Scientist: The target is ammonia monooxygenase from Pseudomonadota, or possibly one domain of it: MAKAKIVRDSDGLFDGIKFNCPACLWSDGTPQAKVLPVSWLPPGETQESPHVAGKPHWGFNGDFENPTLTPSVLQWWGGEGTEVPKHVCHSFVTNGRIQFLGDCTHALAGQTVDLPAMED

The starting design is a 90-residue minibinder: QFILEDDLEGVHFAEVQYWPERNVLNIIFLGDGGPRIKSLNVNDAELEEIRKQLKSYASGPLKVKLVVDKDGDVFISIKAYLKDLRRRNQ

Computed backbone of the complex, before any changes:
Amino acid sequence: MAKAKIVRDSDGLFDGIKFNCPACLWSDGTPQAKVLPVSWLPPGETQESPHVAGKPHWGFNGDFENPTLTPSVLQWWGGEGTEVPKHVCHSFVTNGRIQFLGDCTHALAGQTVDLPAMED
Amino acid sequence: QFILEDDLEGVHFAEVQYWPERNVLNIIFLGDGGPRIKSLNVNDAELEEIRKQLKSYASGPLKVKLVVDKDGDVFISIKAYLKDLRRRNQ
């Protein structure tokens, strides 16, 4: 089962991949998809969004059942003069698993789990 | 202040992804220190403030697109090349 999916813009051009982080949920408990620009193109395609072409993005191994992304995925909010405590989610996605680093502020810090399958 | 000057250190490109039905905005910073994502809870009016702030740092026009995935989720993508403030004599 796929753990990542293709994202396309309104012109149908490749615009990245998405996956679900099991530690980052919307308030209703559903997973928040992470949409990442990647340095990879679907087979047979030669175009990507012209705004990111030729610049480094996340690397992607092209394996939607066992995705690998490089480098780490770092996401934060809050802190720095806000009313909200700083939240950090920092992970490596390797071979369909997500390893949460020790600087995460959530309950999965320091753990490695399978990426969830994405629904069709 | 939605984008701090420290957020931009070493950053050459940014992509804003705004999810209007969730009031969530992700800013992907791409630069020398590797890619990273800042997330904000914002509404449509605050998105306009972020657009103005991003434009003030941009080295060229902002590129705006609607992104619609097959699951029916929709977000607005805003992409910008950012000024290289370190370049002076090159």

Where does it sit?

Colleague: The binder's third strand pairs, backbone to backbone, with target Leu74 and Trp76. Other binder side chains rest against target Trp26, Val35, Pro37 and Trp58, and salt bridges reach target residues including Asp9, Asp11 and Lys18. All structures and binding outcomes here are computer predictions, not measurements.

Scientist: Rate p.Ser39Pro in the binder: helps, hurts, or neutral?

Colleague: It hurts predicted binding badly. Binder Ser39 hydrogen-bonds to target Gln75 and pairs with the backbone of Trp76. Proline still touches the target's strand but makes neither bond. Having no backbone NH or hydroxyl, it probably suits this pairing poorly.

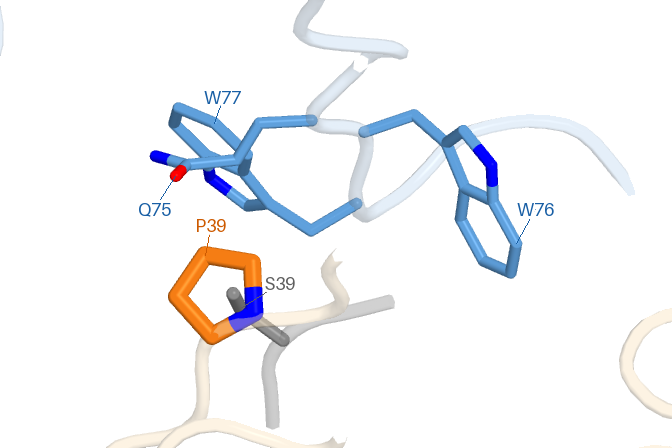
Close-up of p.Ser39Pro, with the old side chain gray, the new one orange, and target Gln75, Trp76 and Trp77 blue. Here and below, any dashes link polar atoms that lie close in one sampled model; the text counts only contacts that most of the models share.

Scientist: How does p.Pro35Lys + p.Arg36Ile + p.Ser39Met stack up against the running best?

Colleague: Far behind it in predicted binding. The original residues meet target Trp58, Pro71 and the stretch from Leu74 to Trp77. This design cannot be placed reliably on the target, so its new contacts are unknown.

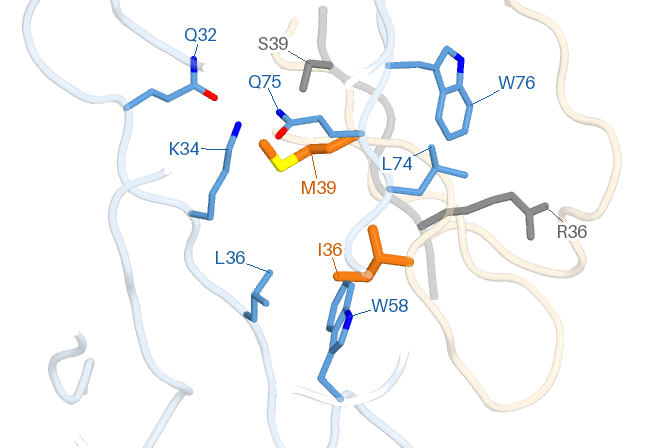
Substitutions p.Ser39Met and p.Arg36Ile, overlaid on the earlier pose, with target Leu74, Gln75 and Trp76.

Scientist: Does p.Phe13Asp + p.Ile37Ala + p.Val67Arg favour binding or disfavour it?

Colleague: The prediction strongly disfavours it, and no dependable pose emerges. Binder Ile37 normally lies against target Trp58 and Gln75. Alanine may leave that space underfilled, but the two new charges could also contribute.

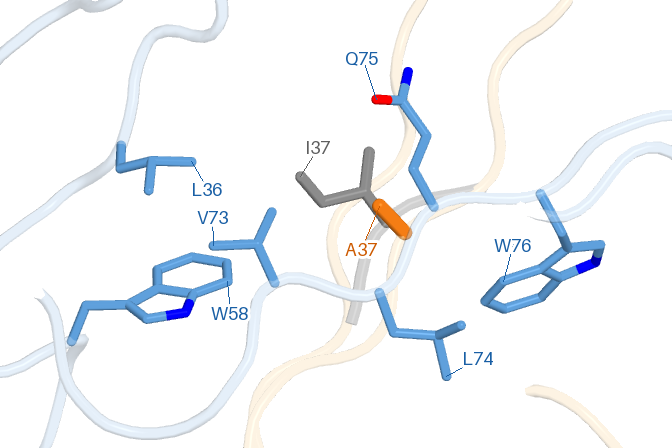
Substitution p.Ile37Ala, overlaid on the earlier pose, with target Leu36, Trp58 and Gln75.

Scientist: If we swap in p.Ile37Arg + p.Lys38Arg + p.Ser39Ala, does the binder hold on any differently?

Colleague: Yes, it is predicted to lose much of its hold, and its placement is uncertain. All three positions lie on the binder's pairing strand. Burying a charge at 37 beside target Trp58 could be costly, though that change is not isolated.

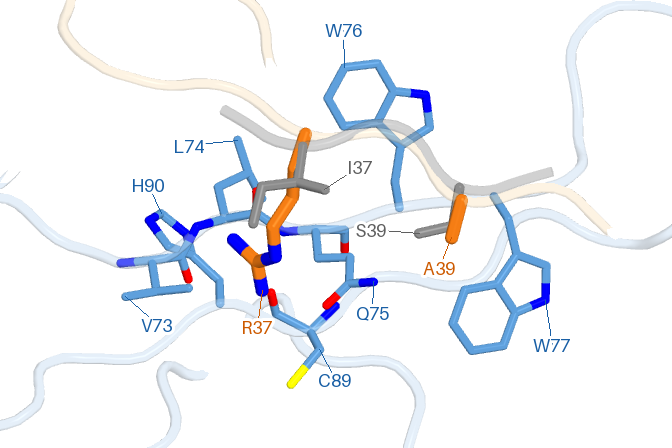
Substitutions p.Ile37Arg and p.Ser39Ala, overlaid on the earlier pose, with target Leu74 through Trp77.

Scientist: In what direction, if any, would p.Ser39Gly move binding?

Colleague: Upward in the prediction, making this the running best. Glycine keeps the backbone bond to target Trp76 while giving up serine's contacts with Gln75 and Trp77. Binder Asn26 now hydrogen-bonds to target Gln32 and Gln75, which may more than repay the loss.

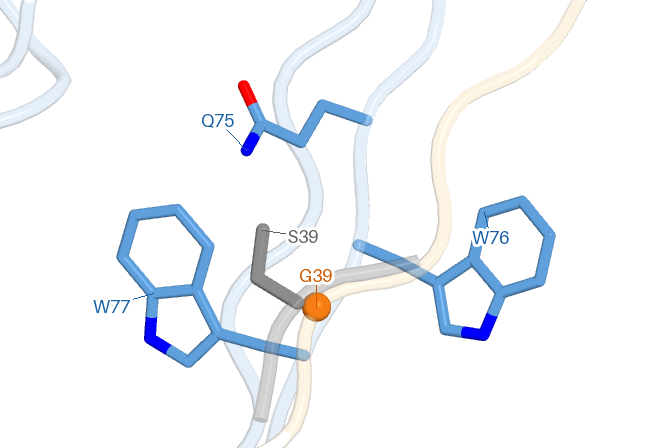
Substitution p.Ser39Gly with target Gln75, Trp76 and Trp77.

Scientist: Comment on whether p.Lys38Asn + p.Pro61Asp + p.Tyr81Pro favours or disfavours binding.

Colleague: It strongly disfavours modelled binding. Binder Asn38 stays against target Trp76 and adds a hydrogen bond, while position 61 has no lasting contact either way. Pro81 loses tyrosine's hold on target Val52. The effects of the three cannot be separated here.

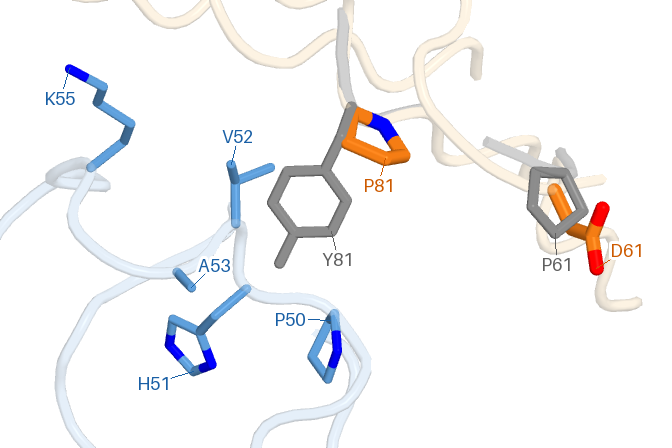
Substitutions p.Tyr81Pro and p.Pro61Asp with target Pro50, His51 and Val52.

Scientist: How would you rate p.Asp7Tyr + p.Trp19Tyr + p.Gly39Ser?

Colleague: It helps predicted binding and becomes the running best. On the binder's first helix, Tyr7 lies against target Trp76, which aspartate only grazed. Tyr19 keeps the contact with target Trp26. Ser39 regains its earlier contacts, and binder Asn26 loses its new bonds. Since serine alone trails glycine, the gain probably comes from one or both tyrosines.

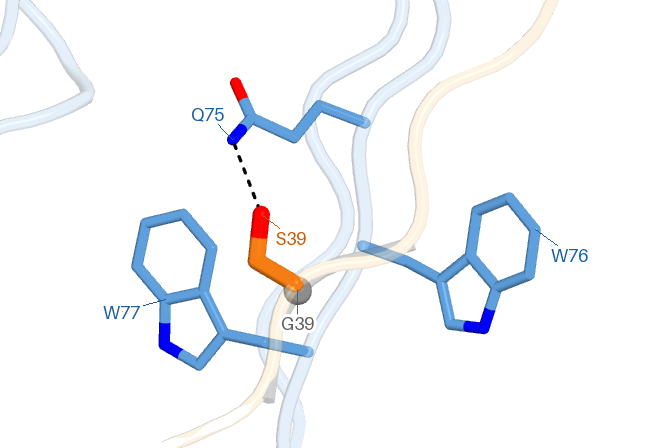
Substitution p.Gly39Ser with target Gln75, Trp76 and Trp77.

Scientist: How does p.Asp71Glu compare with the running best?

Colleague: Roughly level in predicted binding, so it is not kept. Either acid in this binder loop forms a salt bridge with target Lys5 and sits near the like charge of target Asp120. Extra length seems to leave that balance intact.

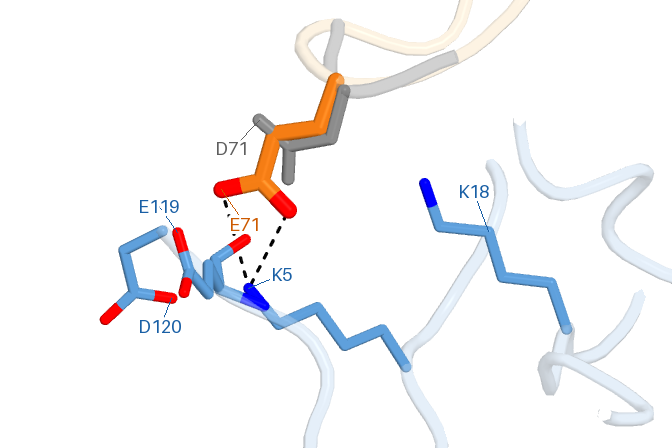
Substitution p.Asp71Glu with target Lys5, Lys18 and Asp120.

Scientist: Is binding favoured or disfavoured by p.Glu5Lys + p.His12Thr + p.Lys63Thr?

Colleague: Neither, the prediction suggests, so the running best stays. Binder position 5 makes no stable contact, and Thr12 lets go of target Val52. Thr63 exchanges a salt bridge to target Glu48 for contact with Pro50. The lost contacts appear dispensable or compensated.

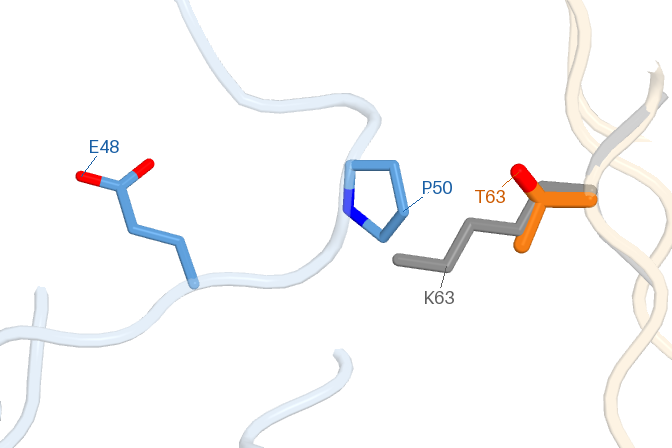
Substitution p.Lys63Thr with target Glu48 and Pro50.

Scientist: With p.Tyr19Trp + p.Gly31Leu + p.Ile37Tyr swapped in, does the binder's hold change?

Colleague: Yes, its computed hold is far weaker. Binder Trp19 still meets target Trp26, and Leu31 finds no steady partner. Tyr37 reaches target Leu36 but loses Trp58 and the backbone bond to Trp76, suggesting that its ring fits poorly where isoleucine sat.

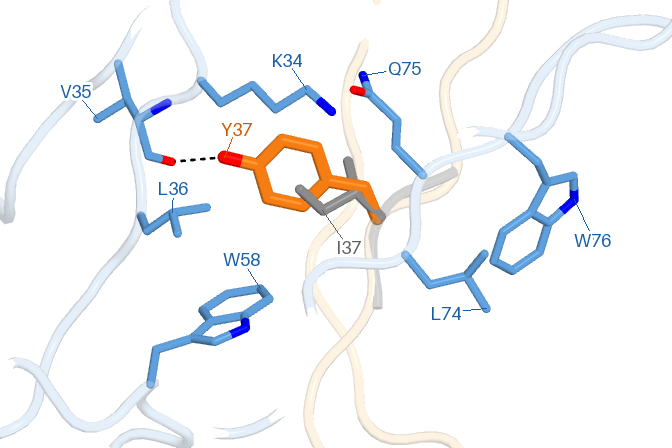
Substitution p.Ile37Tyr with target Leu36, Trp58 and Trp76.

Scientist: Which way, if any, would p.Arg22His move binding?

Colleague: Predicted binding stays put, and arginine is retained. Histidine in this binder loop still leans on target Trp26 but loses the salt bridge to Asp28. That bridge may matter little, or one gained between binder Asp71 and target Lys18 may offset it.

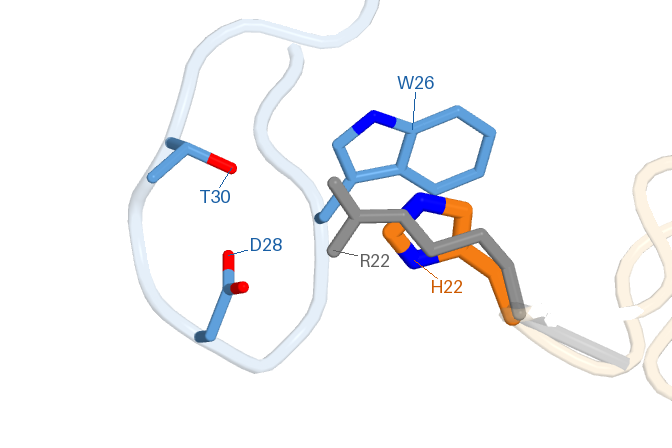
Substitution p.Arg22His with target Trp26, Asp28 and Thr30.

Scientist: Tell me whether p.Val24Ile + p.Lys38Tyr + p.Lys65His favours or disfavours binding.

Colleague: It disfavours predicted binding. Binder Ile24 keeps the contact with target Trp26. Tyr38 adds contact with target Trp77 but gives up a salt bridge to Glu80, while His65 trades bridges to target Asp9 and Asp11 for a hydrogen bond to Asp15. Removing positive charges beside these acids is a plausible cause.

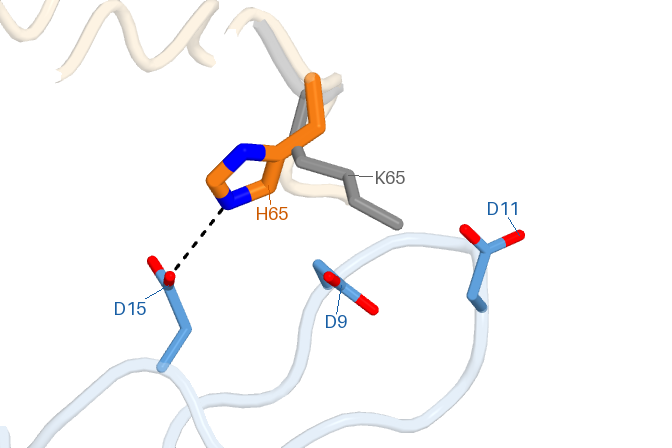
Substitution p.Lys65His with target Asp9, Asp11 and Asp15.

Scientist: Rate p.Arg36Lys: helpful, harmful, or neutral?

Colleague: Neutral in the prediction, so it is not carried forward. Both side chains lie along target Leu74 and Trp76, probably because either offers a long hydrocarbon stem.

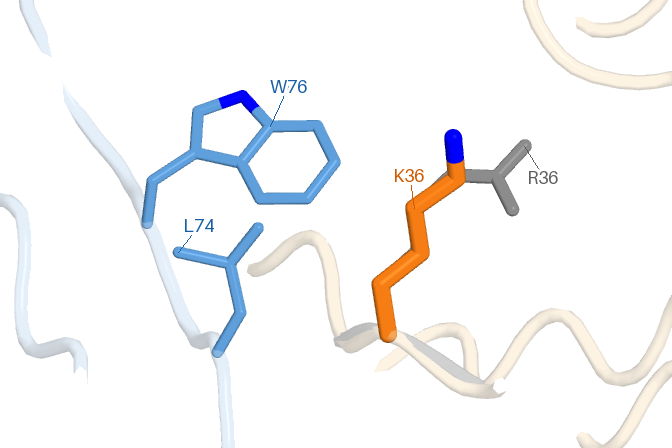
Substitution p.Arg36Lys with target Leu74 and Trp76.

Scientist: Where does p.Val24Met + p.Ile37His + p.Val67Lys stand against the running best?

Colleague: Far behind in modelled binding, with a shifted pose. Binder Met24 stays on target Trp26, and Lys67 gains a salt bridge to target Asp15. His37, like tyrosine, loses target Trp58 and the backbone bond to Trp76, which again casts suspicion on position 37.

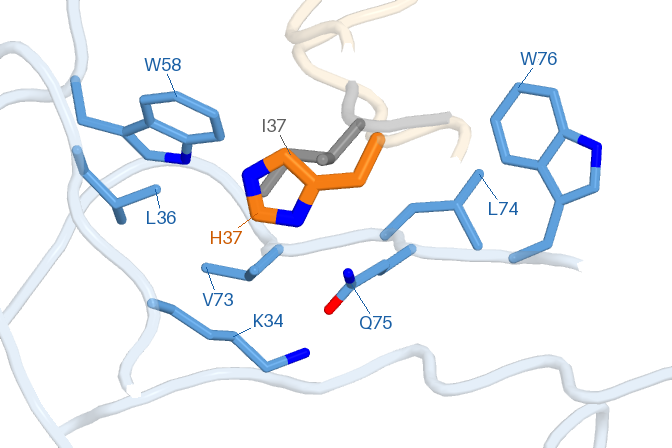
Substitution p.Ile37His with target Trp58, Leu74, Gln75 and Trp76.

Scientist: Does p.Phe13Asp + p.Ile28Lys + p.Leu66Ala work for binding or against it?

Colleague: Heavily against it in the prediction, leaving no trustworthy pose. In the running best, Phe13 touches target Pro50, Ile28 covers target Pro37 and Trp58, and Leu66 bonds through its backbone to target Ser10. Charges probably suit those nonpolar surfaces poorly, though alanine might also disturb the binder's fold.

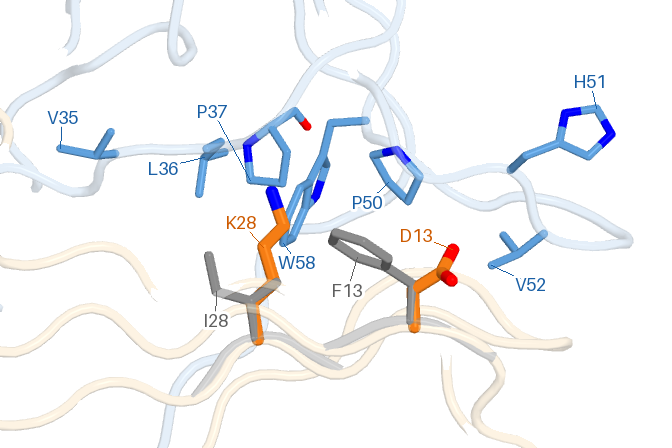
Substitutions p.Ile28Lys and p.Phe13Asp, overlaid on the earlier pose, with target Pro37, Pro50 and Trp58.

Scientist: If we bring in p.Tyr19Val + p.Arg22Trp + p.Pro35Ile, is the grip any different?

Colleague: Yes, it is expected to be much weaker. Binder Val19 and Trp22 both still touch target Trp26, but the salt bridge to Asp28 goes. Ile35 keeps target Trp58 and exchanges Pro71 for His57. These modest contact changes do not readily explain so large a drop.

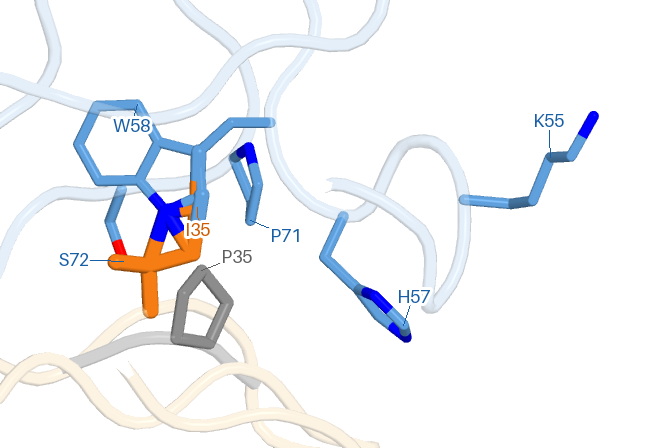
Substitution p.Pro35Ile with target His57, Trp58 and Pro71.

Scientist: In what direction, if any, does p.His12Thr + p.Val68Glu + p.Tyr81Pro shift binding?

Colleague: No direction is predicted, and the running best stands. Binder Thr12 loses target Val52, position 68 only brushes target Arg8 either way, and Pro81 sheds the contacts with target Ser49, Pro50 and His51. Tyr81 thus looks dispensable here, so its loss alone may not explain the earlier drop with Pro81.

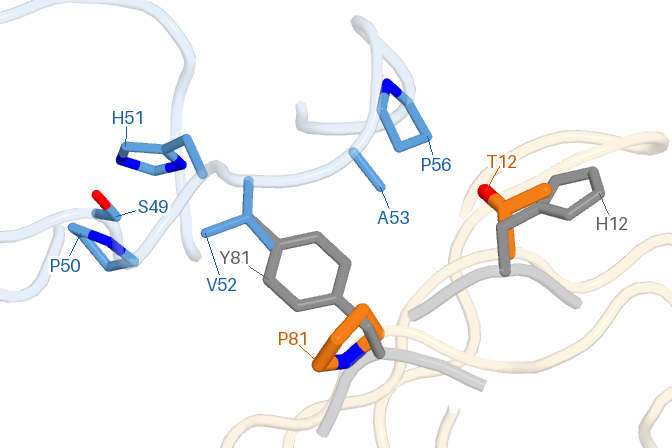
Substitutions p.Tyr81Pro and p.His12Thr with target Ser49 through Val52.

Scientist: Comment on how p.Gly34Glu + p.Lys38Leu + p.Ser39Pro affects binding.

Colleague: It disfavours computed binding. Binder Glu34 adds hydrogen bonds to target Ser72 and His90. However, Leu38 moves from target Trp76 to Trp77 and loses the Glu80 salt bridge, and Pro39 again lacks the bonds to target Gln75 and Trp76. The strand's losses seem to outweigh the loop's gains.

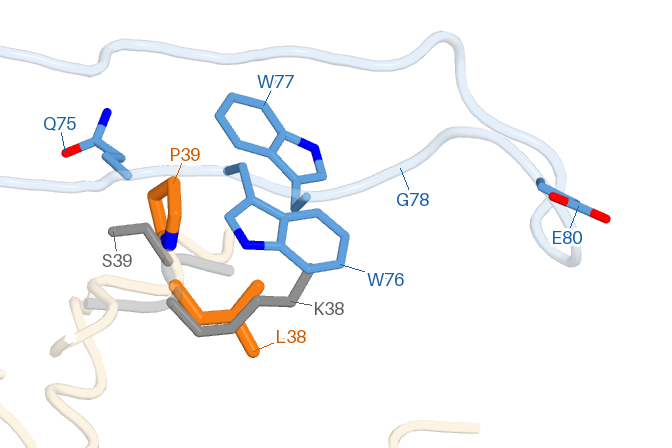
Substitutions p.Ser39Pro and p.Lys38Leu with target Gln75, Trp76, Trp77 and Glu80.

Scientist: Does p.Gln17Met + p.Leu30Met + p.Pro35Ile help, hurt, or neither?

Colleague: It hurts predicted binding. Binder Met17 touches target Val35 but cannot donate glutamine's hydrogen bond to its backbone. Met30 only skims target Pro56 and His57, where leucine sat closely, and Ile35 again loses target Pro71. Any of these could contribute.

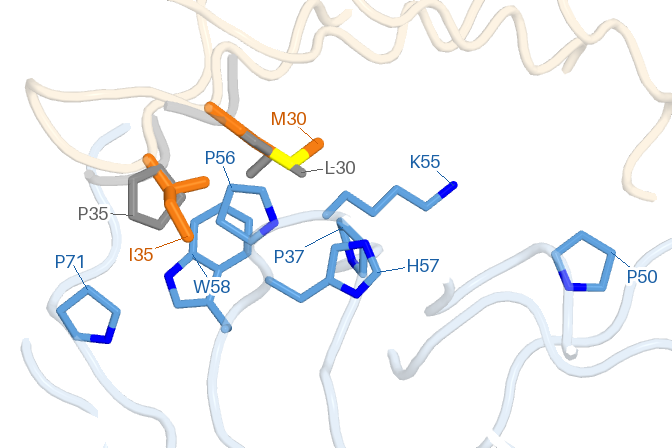
Substitutions p.Pro35Ile and p.Leu30Met with target Pro56, His57, Trp58 and Pro71.

Scientist: Which design ranks highest overall?

Colleague: The one differing from the start by p.Asp7Tyr + p.Trp19Tyr, with serine back at 39. It is predicted to bind far better than the starting design, and its sequence is: QFILEDYLEGVHFAEVQYYPERNVLNIIFLGDGGPRIKSLNVNDAELEEIRKQLKSYASGPLKVKLVVDKDGDVFISIKAYLKDLRRRNQ

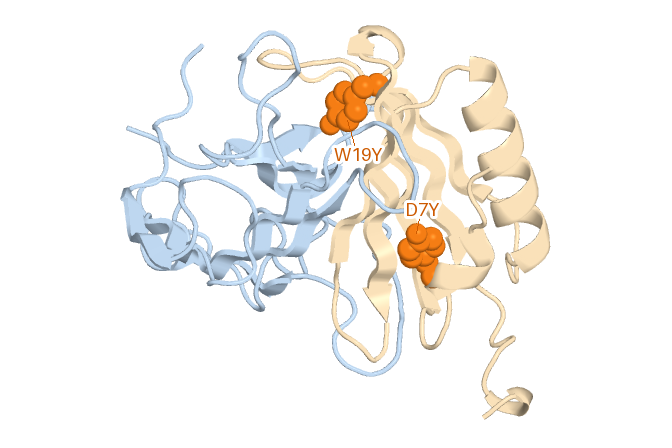
The whole final complex, with the target pale blue, the binder pale orange, and binder Tyr7 and Tyr19 as orange spheres.

Scientist: So what does this target want from a binder?

Colleague: The predictions favour a binder strand paired with target Leu74 and Trp76, surrounded by nonpolar packing. Binder Ile37 appears central, joining Ile28 and Pro35 against target Trp58. Every design replacing one of those three falls behind, although always with other substitutions present. Position 39 suits glycine or serine, which preserve the backbone bond, and 36 accepts arginine or lysine.

Around that strand, the predictions favour tyrosines at binder 7 and 19, taken as a pair, against target Trp76 and Trp26. More tentatively, they favour lysine at 38 facing target Glu80, and at 65 facing target Asp9 and Asp11. Binder positions 12, 22, 63 and 71 tolerate some change.

They argue against proline at 39 and, less directly, against tiny, charged or aromatic side chains at 37 and charges at 13 or 28. Added polar contacts elsewhere do not rescue predicted binding in the designs whose strand pairing is weakened.